Client: My target is a bacterial DUF4162 domain-containing protein, or one domain of it: MEEASQLCDRVAIIDKGKILMEGEPKKLVADNIGTEVVEIRLEDENQDAILEQLNEFNFTYERAGDTLYLFSNNGKELLHSIVDVKHTQLLHRPATMEDLFLKLTGRGLRE

My starting antibody Fv is: VH: EVQLQESGPGLVKPGGSLSLSCAASGFTFSLYQMSWVRQTPERGLEWVAYINDYRGRTYAPSTVKGRFTVSRDNAKNTLYLQMNSLTSEDTAVYYCAAIGFSLGNSLAYWGQGTLVTVSS VL: DIQMTQSPASLSASVGDRVTITCRASENINKNLAWYQQKPGKSPKLLVYNADNLEEGVPSRFSGSGSGTDFSLTISSLQPEDFATYYCQHNFKAPWTFGSGTKLEIK

Predicted complex (target, then binder):
């Protein structure tokens, strides 16, 4: 995902020489992964327990390294459900094109 | 054009089992969370199963939990519902539906529905 | 479980009338509410999401409102194609329950 494409109305997500998606950045993100991300890194690294605890909520997710990324339009409710779980990192933030790339490919953007 | 198409109608005896399928096209199926919803004139619409987009995380309400299992095959763009230990209370039209993230997690796309009859 | 109480169960109205259908949640669901229209023999169709956002292609005579526990769907000037059954549904916490429906009929 290129920084320069954010100065235009449209961007393209390209992986391995092929266009995976194109359109307005915020709309692409919202349509495919929602508007919010909750990132969590657990002391015991048991990501599956978090997914089970959140079973009643509507979200999707991706794993990258030791971090679990939760994609939702209702990140505050997810956060409230898991805030008391022992963690080394917990972050609630807006979703970005980098998050969409992670979801589509299973890996982060290259530096 | 988005299309969701459930398998044809089914007739099964009480205590029996039935598997439904839903073929999807016109959208990137692997990115969509999916649901099954059933309908009768008496009870209206009832959500009966949810499955995440690719990791197989699922949820079902207590009315069908343990009896209904939802699954998906993203390579075949197909959603499944396995229904076991059926009773006459399970007679309904069953819809497959796709959840729209940008639409407040509402059921954005619906199939045409398929009738499941549980009768002696 | 969150209960959705929809009223009225049925409503008779004439073309051109203004009608309002209500939906009440048993607990605060913020704006996590959708409205669906279903015509006889057809599957439901999404009309309104997040309580007050119209789905693309839905006529502007439809409007949703509400937050918390009390929600409504209003049709400002009823057209012949609007005679259908309307359902609300919350999508806050599973199970994601529907209201019992409101059947809108020609007077």
């Amino acid at each position: 995902m290129e920084e320069a494409s954010q100065l235009c109305d449209r961007v393209a997500i390209i992986d391995k020489g092929k266009i995976l998606m194109e359109g307005e950045p915020k709309k692409l993100v919202a349509d495919n992964i929602g508007t919010e991300v909750v990132e969590i890194r657990l002391e015991d690294e048991n990501q599956d327990a978090i997914l089970e605890q959140l079973n009643e909520f509507n979200f999707t997710y991706e794993r990258a390294g030791d971090t679990l990324y939760l994609f939702s339009n209702n990140g505050k409710e997810l956060l409230h459900s898991i805030v008391d779980v022992k963690h080394t990192q917990l972050l609630h933030r807006p979703a970005t094109m980098e998050d969409l790339f992670l979801k589509l490919t299973g890996r982060g953007l290259r530096e | 054009e988005v299309q969701l198409q459930e398998s044809g109608p089914g007739l099964v005896k009480p205590g029996g089992s039935l598997s439904l399928s839903c073929a999807a096209s016109g959208f990137t199926f692997s990115l969509y969370q999916m649901s099954w919803v059933r309908q009768t004139p008496e009870r209206g619409l009832e959500w009966v199963a949810y499955i995440n987009d690719y990791r197989g995380r699922t949820y079902a309400p207590s009315t069908v939990k343990g009896r209904f299992t939802v699954s998906r095959d993203n390579a075949k763009n197909t959603l499944y519902l396995q229904m076991n230990s059926l009773t006459s209370e399970d007679t309904a039209v069953y819809y497959c539906a796709a959840i729209g993230f940008s639409l407040g997690n509402s059921l954005a796309y619906w199939g045409q529905g398929t009738l499941v009859t549980v009768s002696s | 479980d969150i209960q959705m109480t929809q009223s009225p169960a049925s409503l008779s109205a004439s073309v051109g009338d203004r009608v309002t259908i209500t939906c009440r949640a048993s607990e605060n669901i913020n704006k996590n509410l959708a409205w669906y229209q279903q015509k006889p023999g057809k599957s439901p169709k999404l009309l309104v999401y997040n309580a007050d956002n119209l789905e693309e292609g839905v006529p502007s005579r439809f409007s949703g409102s509400g937050s918390g526990t009390d929600f409504s769907l209003t049709i400002s000037s009823l057209q012949p194609e609007d005679f259908a059954t309307y359902y609300c549904q919350h999508n806050f916490k599973a199970p994601w329950t529907f209201g019992s429906g409101t059947k809108l009929e020609i007077k």

Where does it sit?

Consultant: It is modelled against target Asn55 to Glu62, also reaching Asp31 to Gly34, Asn73, Asn74, Glu77, Lys103 and Leu104. Antibody residues are labelled heavy or light and numbered sequentially along each chain; all others are the target's. Every structure and effect on binding here comes from computation, not experiment.

Client: The start is our first reference. True or false: heavy Leu31Ser and Ser102Gly with light Ala94Val would outperform it.

Consultant: False, it is predicted to underperform. In the reference, heavy Leu31 rests against target Leu104, heavy Ser102 hydrogen-bonds to Asp31, and light Ala94 pairs backbones with Glu56. The variant cannot be placed reliably, so the cause is unclear.

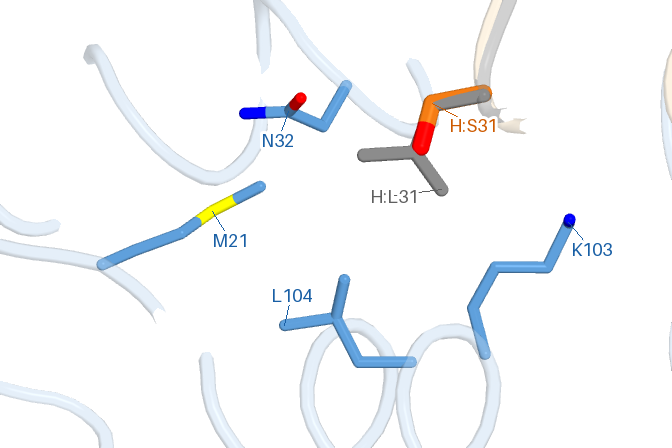
Heavy Leu31Ser is overlaid on the earlier pose near target Lys103 and Leu104, with the old side chain gray, the new orange and the target's residues blue. Only one of the repeated predictions is pictured each time, with dashes for its possible hydrogen bonds; some don't hold up in repeat predictions, and the text doesn't count them.

Client: Do heavy Tyr54Arg and Phe101Glu with light Lys93Phe make a stronger binder?

Consultant: No, a weaker one is predicted, with an uncertain pose. Originally, heavy Tyr54 hydrogen-bonds to target Glu62, light Lys93 meets Phe57, and heavy Phe101 nestles against Ile33 and Gly34. Burying a charge there may be costly.

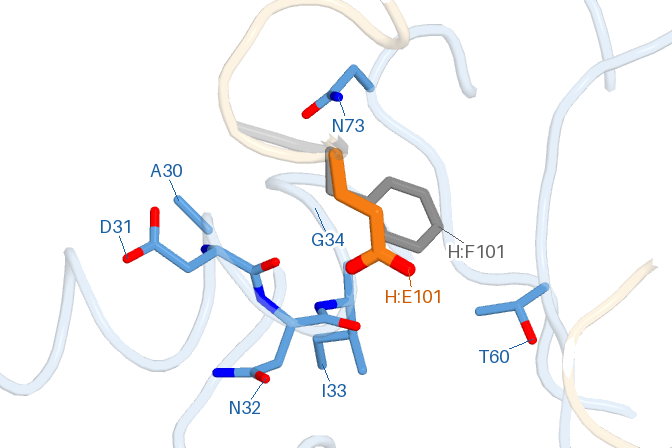
Heavy Phe101Glu is overlaid on the earlier pose near target Ile33, Gly34 and Asn73.

Client: Would heavy Tyr59Arg lose grip?

Consultant: Yes, its predicted grip loosens. The tyrosine lies against target Asn55 and Glu56. Arginine yields no dependable pose, suggesting the ring is more useful than a charge complementing Glu56.

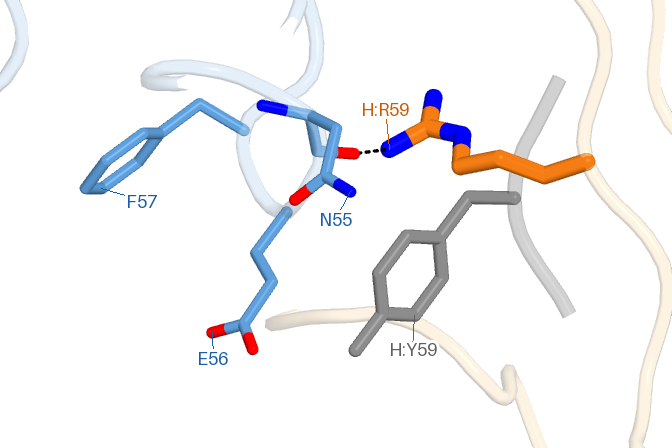
Heavy Tyr59Arg is shown with target Asn55, Glu56 and Phe57.

Client: True or false: heavy Gln33Tyr and Tyr54Trp with light Asn32Leu would beat the reference.

Consultant: False, it is expected to fall short. The original residues hydrogen-bond to target Asn58, Glu62 and Asn74, respectively. Bulkier or greasier replacements may disrupt those bonds, though their placement is unresolved.

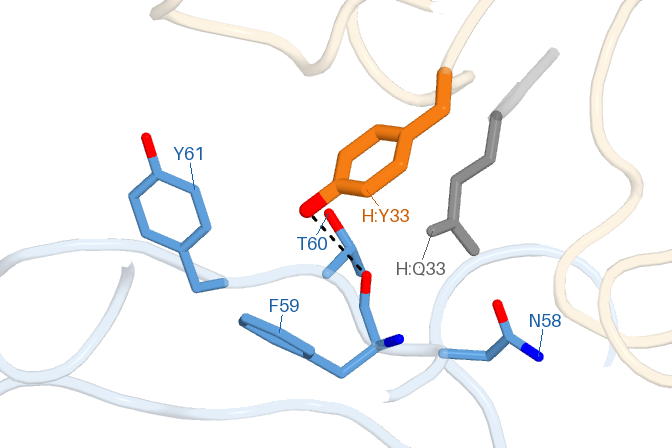
Heavy Gln33Tyr is shown with target Asn58 and Thr60.

Client: Does heavy Gln33Ser with Ser102Glu bind more strongly?

Consultant: No, predicted binding weakens, and the pose is unsettled. Serine may be too short to reach target Asn58, while glutamate replaces a hydrogen-bond partner of Asp31 with a like charge.

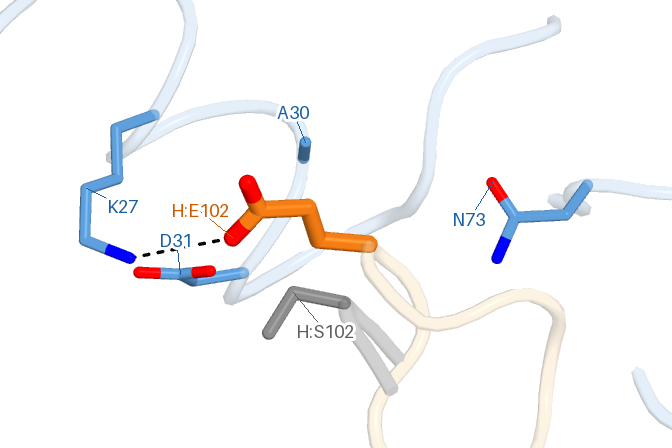
Heavy Ser102Glu is shown with target Ala30 and Asp31.

Client: Would heavy Arg57Gln with light Lys93Val lose grip?

Consultant: Yes, the computed grip loosens. Heavy Arg57 hydrogen-bonds to the target backbone at Asn55 and Phe57, and light Lys93 leans on Phe57. Shorter side chains may not reach, but no trustworthy structure confirms it.

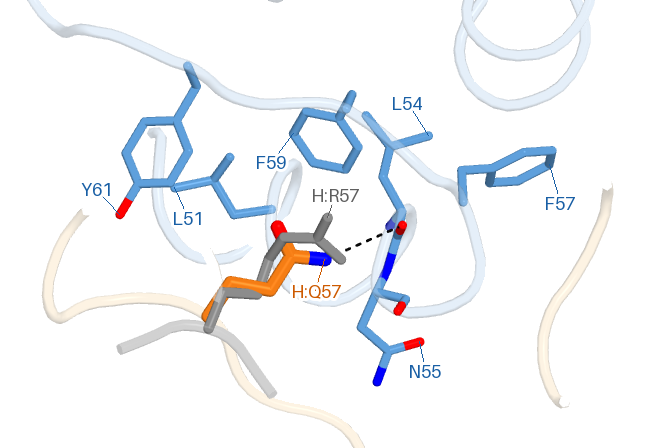
Heavy Arg57Gln is shown with target Asn55, Phe57 and Phe59.

Client: True or false: heavy Asn52Gln with Asp53Pro would outperform the reference.

Consultant: False, it is predicted to do worse. Heavy Asn52 bonds to target Phe59's backbone, while heavy Asp53 bonds to Thr60 and forms a salt bridge with Lys103. The new contacts are unknown, but proline cannot supply that charge.

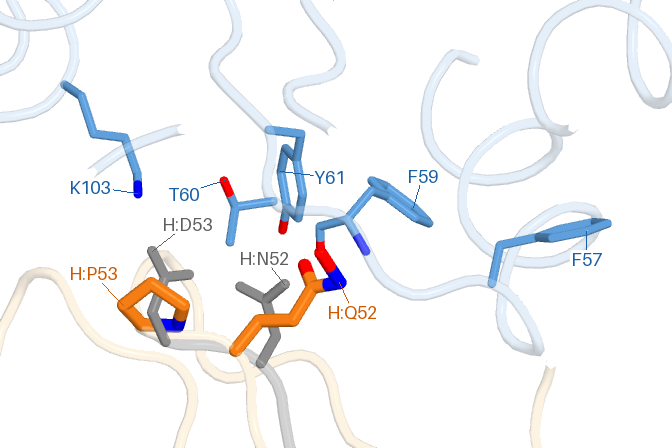
Heavy Asn52Gln and Asp53Pro are shown with target Phe59, Thr60 and Lys103.

Client: Is heavy Ser102Gly alone a stronger binder?

Consultant: Yes, it is predicted to be stronger and becomes the reference. Serine's hydrogen bond to target Asp31 goes, and glycine only grazes Ala30 and Asp31. However, heavy Phe101 gains contact with Ser72, and heavy Arg55 no longer sits near the like-charged Arg63. Glycine may let the loop settle better.

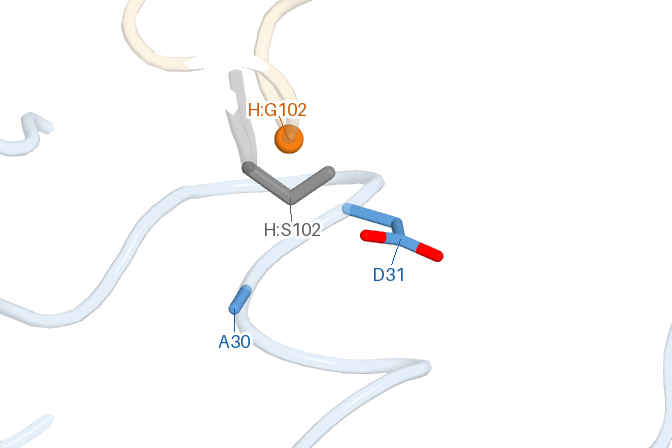
Heavy Ser102Gly is shown with target Ala30 and Asp31.

Client: Would adding heavy Asn105Thr loosen the grip?

Consultant: Yes, that is the prediction. Both residues touch target Asn58, so the cost may be indirect: heavy Asp53 loses its hydrogen bond to Thr60, although heavy Gln33 gains contact there.

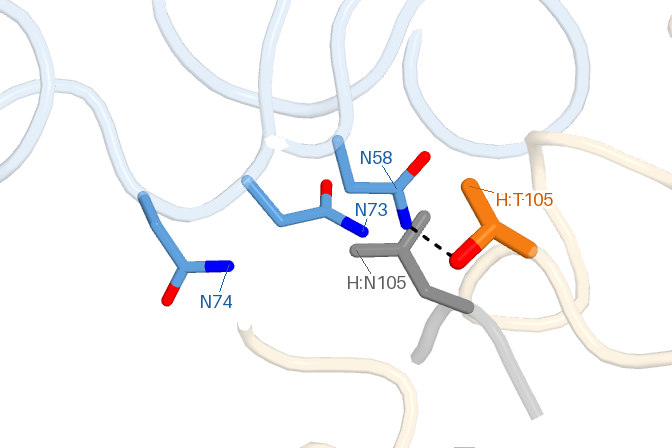
Heavy Asn105Thr is shown with target Asn58, Asn73 and Asn74.

Client: True or false: heavy Tyr59Pro with light Ala94Asp would beat the reference.

Consultant: False, predicted binding is far worse, with no reliable pose. Proline removes the aromatic ring beside target Asn55. Aspartate puts a negative charge where alanine pairs backbones with Glu56, possibly repelling it.

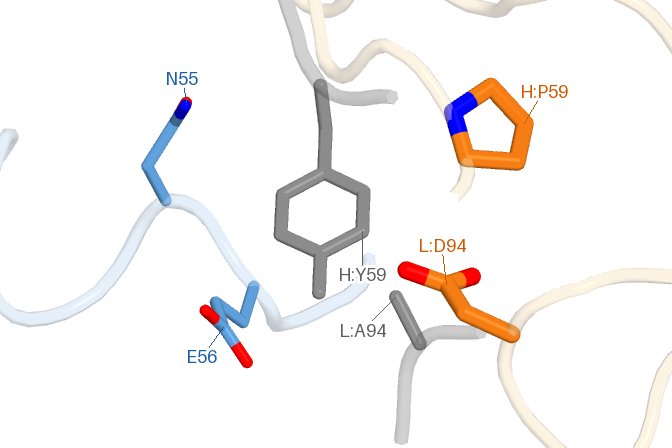
Light Ala94Asp and heavy Tyr59Pro are shown with target Asn55 and Glu56.

Client: Do heavy Tyr32Lys, Tyr54Arg and Gly100Asn make a stronger binder?

Consultant: Yes, stronger by prediction, and all three join the reference. None of the replaced residues holds a steady contact going into this trial. Now heavy Arg54 hydrogen-bonds to target Lys103's backbone, while heavy Lys32 and Asn100 brush target Asp31. Positive charge may suit the acidic Asp31 and Glu62, but no single change can take credit.

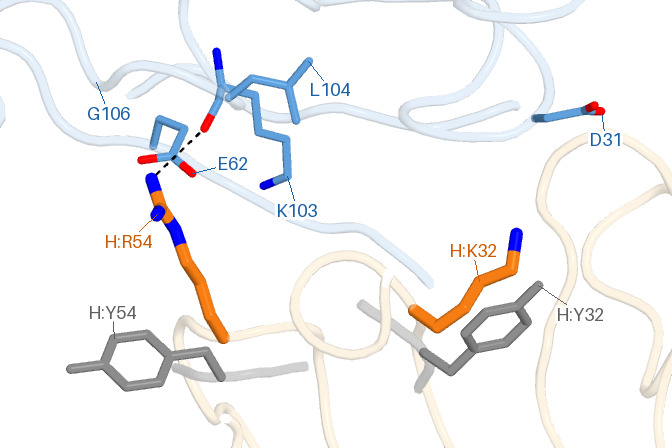
Heavy Tyr54Arg and Tyr32Lys are shown with target Asp31, Glu62 and Lys103.

Client: Would heavy Asn52Thr with Arg55Met lose grip?

Consultant: No, its modelled grip stays about the same, so the reference stands. Threonine drops the bond to target Phe59, and methionine keeps the Tyr61 contact but loses the Glu62 salt bridge. New hydrogen bonds, from heavy Tyr50 to Asn58 and heavy Phe101 to Asp31, may compensate.

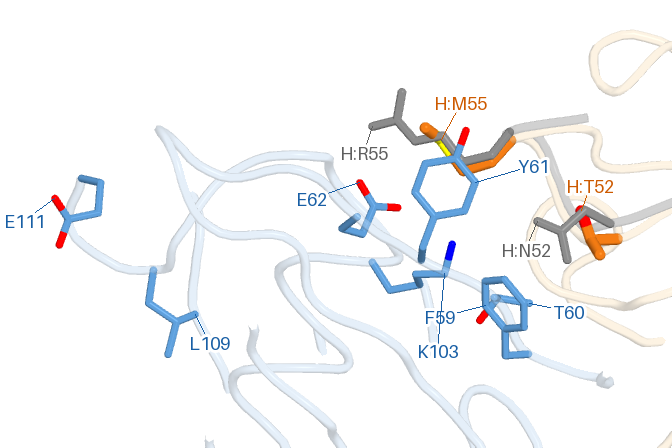
Heavy Arg55Met and Asn52Thr are shown with target Phe59, Tyr61 and Glu62.

Client: True or false: heavy Asn52Lys would outperform the reference.

Consultant: False, it is expected to underperform. Lysine keeps the bond to target Phe59's backbone and adds one to Phe57's. But heavy Arg57 trades its bonds to Asn55 and Phe57 for a salt bridge with target Glu52, and heavy Gln33 loses its bond to Asn58. The longer side chain seems to displace useful neighbours.

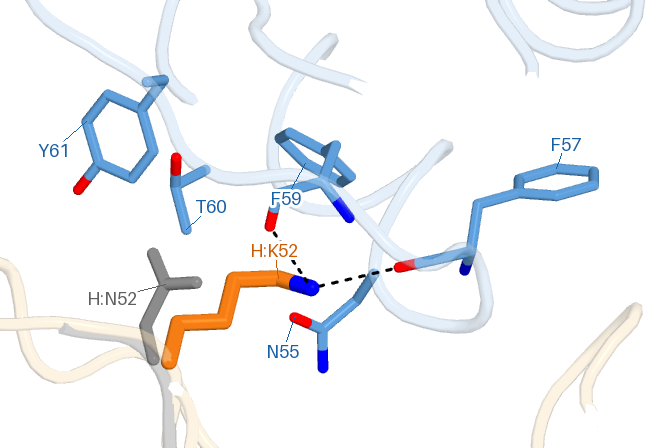
Heavy Asn52Lys is shown with target Asn55, Phe57 and Phe59.

Client: Is heavy Thr28Tyr with light Lys93Ile a stronger binder?

Consultant: Yes, predicted binding strengthens, and both enter the reference. Threonine scarcely reaches target Met21, whereas tyrosine covers Leu20, Met21 and Leu104, a hydrophobic patch that plausibly suits a ring. Light Ile93 keeps lysine's contact with Phe57 but not Glu56. Heavy Phe101 and Gly104 also gain backbone hydrogen bonds to target Asp31 and Asn73, respectively.

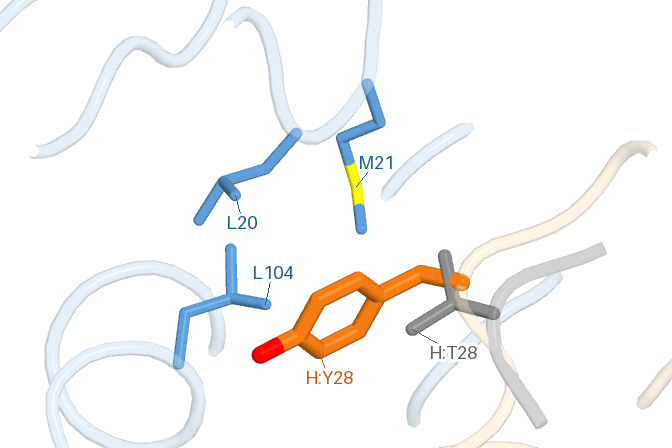
Heavy Thr28Tyr is shown with target Leu20, Met21 and Leu104.

Client: Would light Asn30Tyr with Ile93Lys lose grip?

Consultant: No, the expected grip is about the same, and the reference stays. Tyrosine replaces a hydrogen bond to target Glu77 with packing, and lysine meets Phe57 as isoleucine does. Both changes seem tolerated, unless their effects cancel.

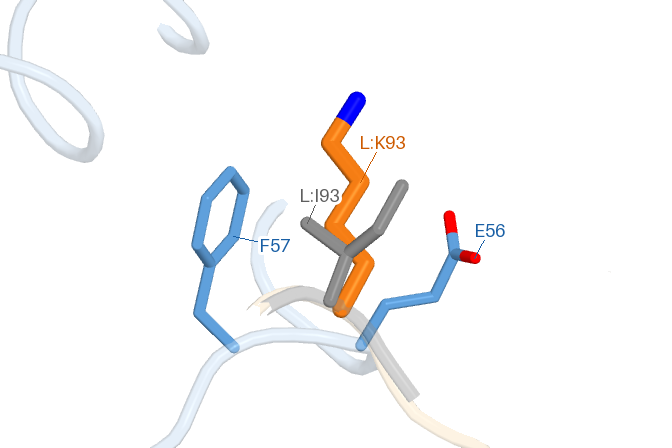
Light Ile93Lys is shown with target Glu56 and Phe57.

Client: True or false: the reversal heavy Tyr28Thr would beat the reference.

Consultant: False, it is predicted to bind far worse. Threonine keeps target Met21 but loses Leu20 and Leu104, and heavy Gly104's bond to Asn73 disappears. This trial isolates the tyrosine as a major contributor.

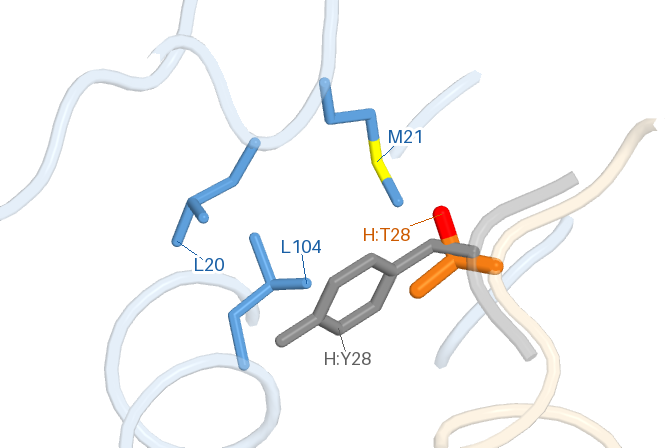
Heavy Tyr28Thr is shown with target Leu20, Met21 and Leu104.

Client: Do heavy Arg57Lys and Phe101Glu with light Asn32Leu bind more strongly?

Consultant: No, computed binding is weaker. Lysine misses arginine's bond to target Phe59, and leucine touches Asn74 without hydrogen bonding. Glutamate still meets Ile33 and Gly34 but loses the backbone bonds to Asp31 and Asn73. Any of these could contribute.

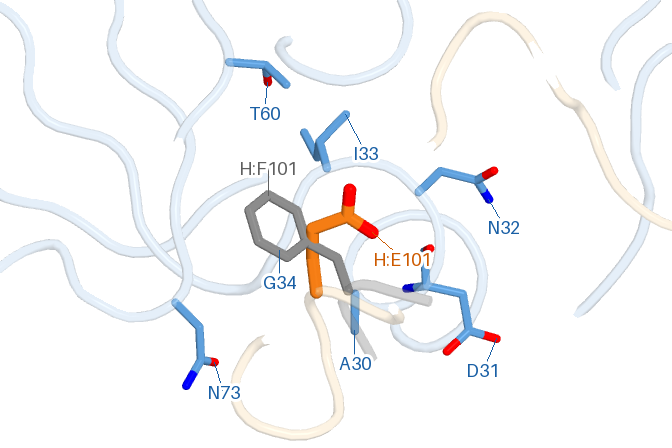
Heavy Phe101Glu is shown with target Asp31, Ile33, Gly34 and Asn73.

Client: Would heavy Arg57Tyr with Phe101Glu lose grip?

Consultant: Yes, its predicted grip loosens greatly. Tyrosine merely skims target Leu51, giving up arginine's bonds to Asn55, Phe57 and Phe59, and glutamate retains only Ile33 and Asn73. Losing the backbone bonds that lysine partly preserves may explain the steeper drop.

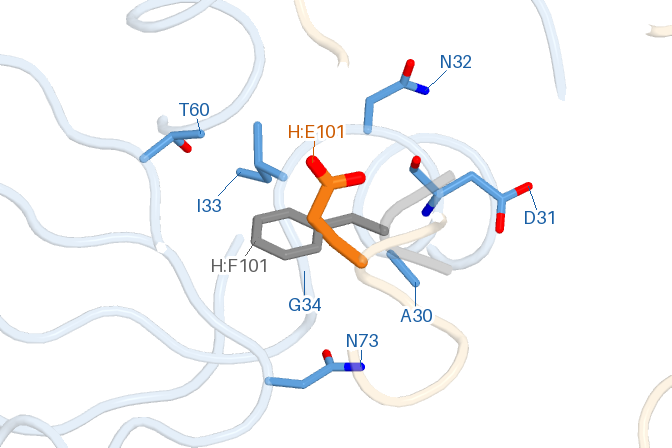
Heavy Phe101Glu is shown with target Asp31, Ile33 and Asn73.

Client: Which design is best overall?

Consultant: The one carrying heavy Thr28Tyr, Tyr32Lys, Tyr54Arg, Gly100Asn and Ser102Gly with light Lys93Ile. Its interface is confidently modelled, and its predicted binding is far better than the start's: VH: EVQLQESGPGLVKPGGSLSLSCAASGFYFSLKQMSWVRQTPERGLEWVAYINDRRGRTYAPSTVKGRFTVSRDNAKNTLYLQMNSLTSEDTAVYYCAAINFGLGNSLAYWGQGTLVTVSS VL: DIQMTQSPASLSASVGDRVTITCRASENINKNLAWYQQKPGKSPKLLVYNADNLEEGVPSRFSGSGSGTDFSLTISSLQPEDFATYYCQHNFIAPWTFGSGTKLEIK

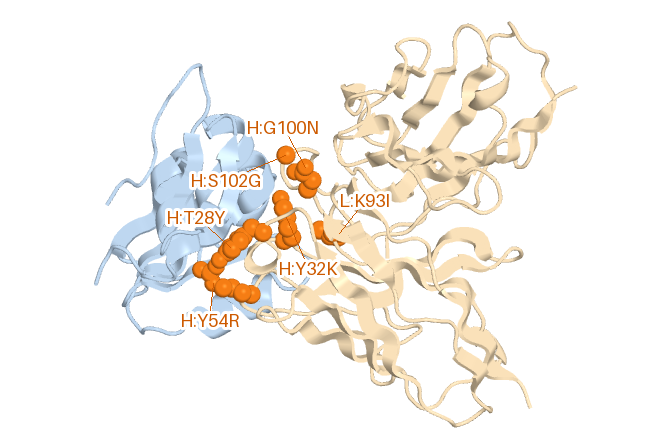
The final complex shows the target in pale blue and the binder in pale orange, with side chains that differ from the start as orange spheres.

Client: So what does this target want from a binder?

Consultant: The predictions most clearly favor tyrosine at heavy 28, covering target Leu20, Met21 and Leu104, and glycine at heavy 102, beside Ala30. Single changes also support keeping heavy Asn52, Tyr59 and Asn105 over lysine, arginine and threonine, respectively.

Grouped changes suggest, less firmly, arginine at heavy 57 to hold the target backbone, phenylalanine at heavy 101 against Ile33 and Gly34, and the trio of heavy Lys32, Arg54 and Asn100 near target Asp31 and Glu62. Light 30 and 93 appear more permissive.

The predictions lean against acidic residues at heavy 101, heavy 102 or light 94, proline at heavy 53 or 59, and changes that disturb the hydrogen bonds along target Asn55 to Phe59 without replacing them.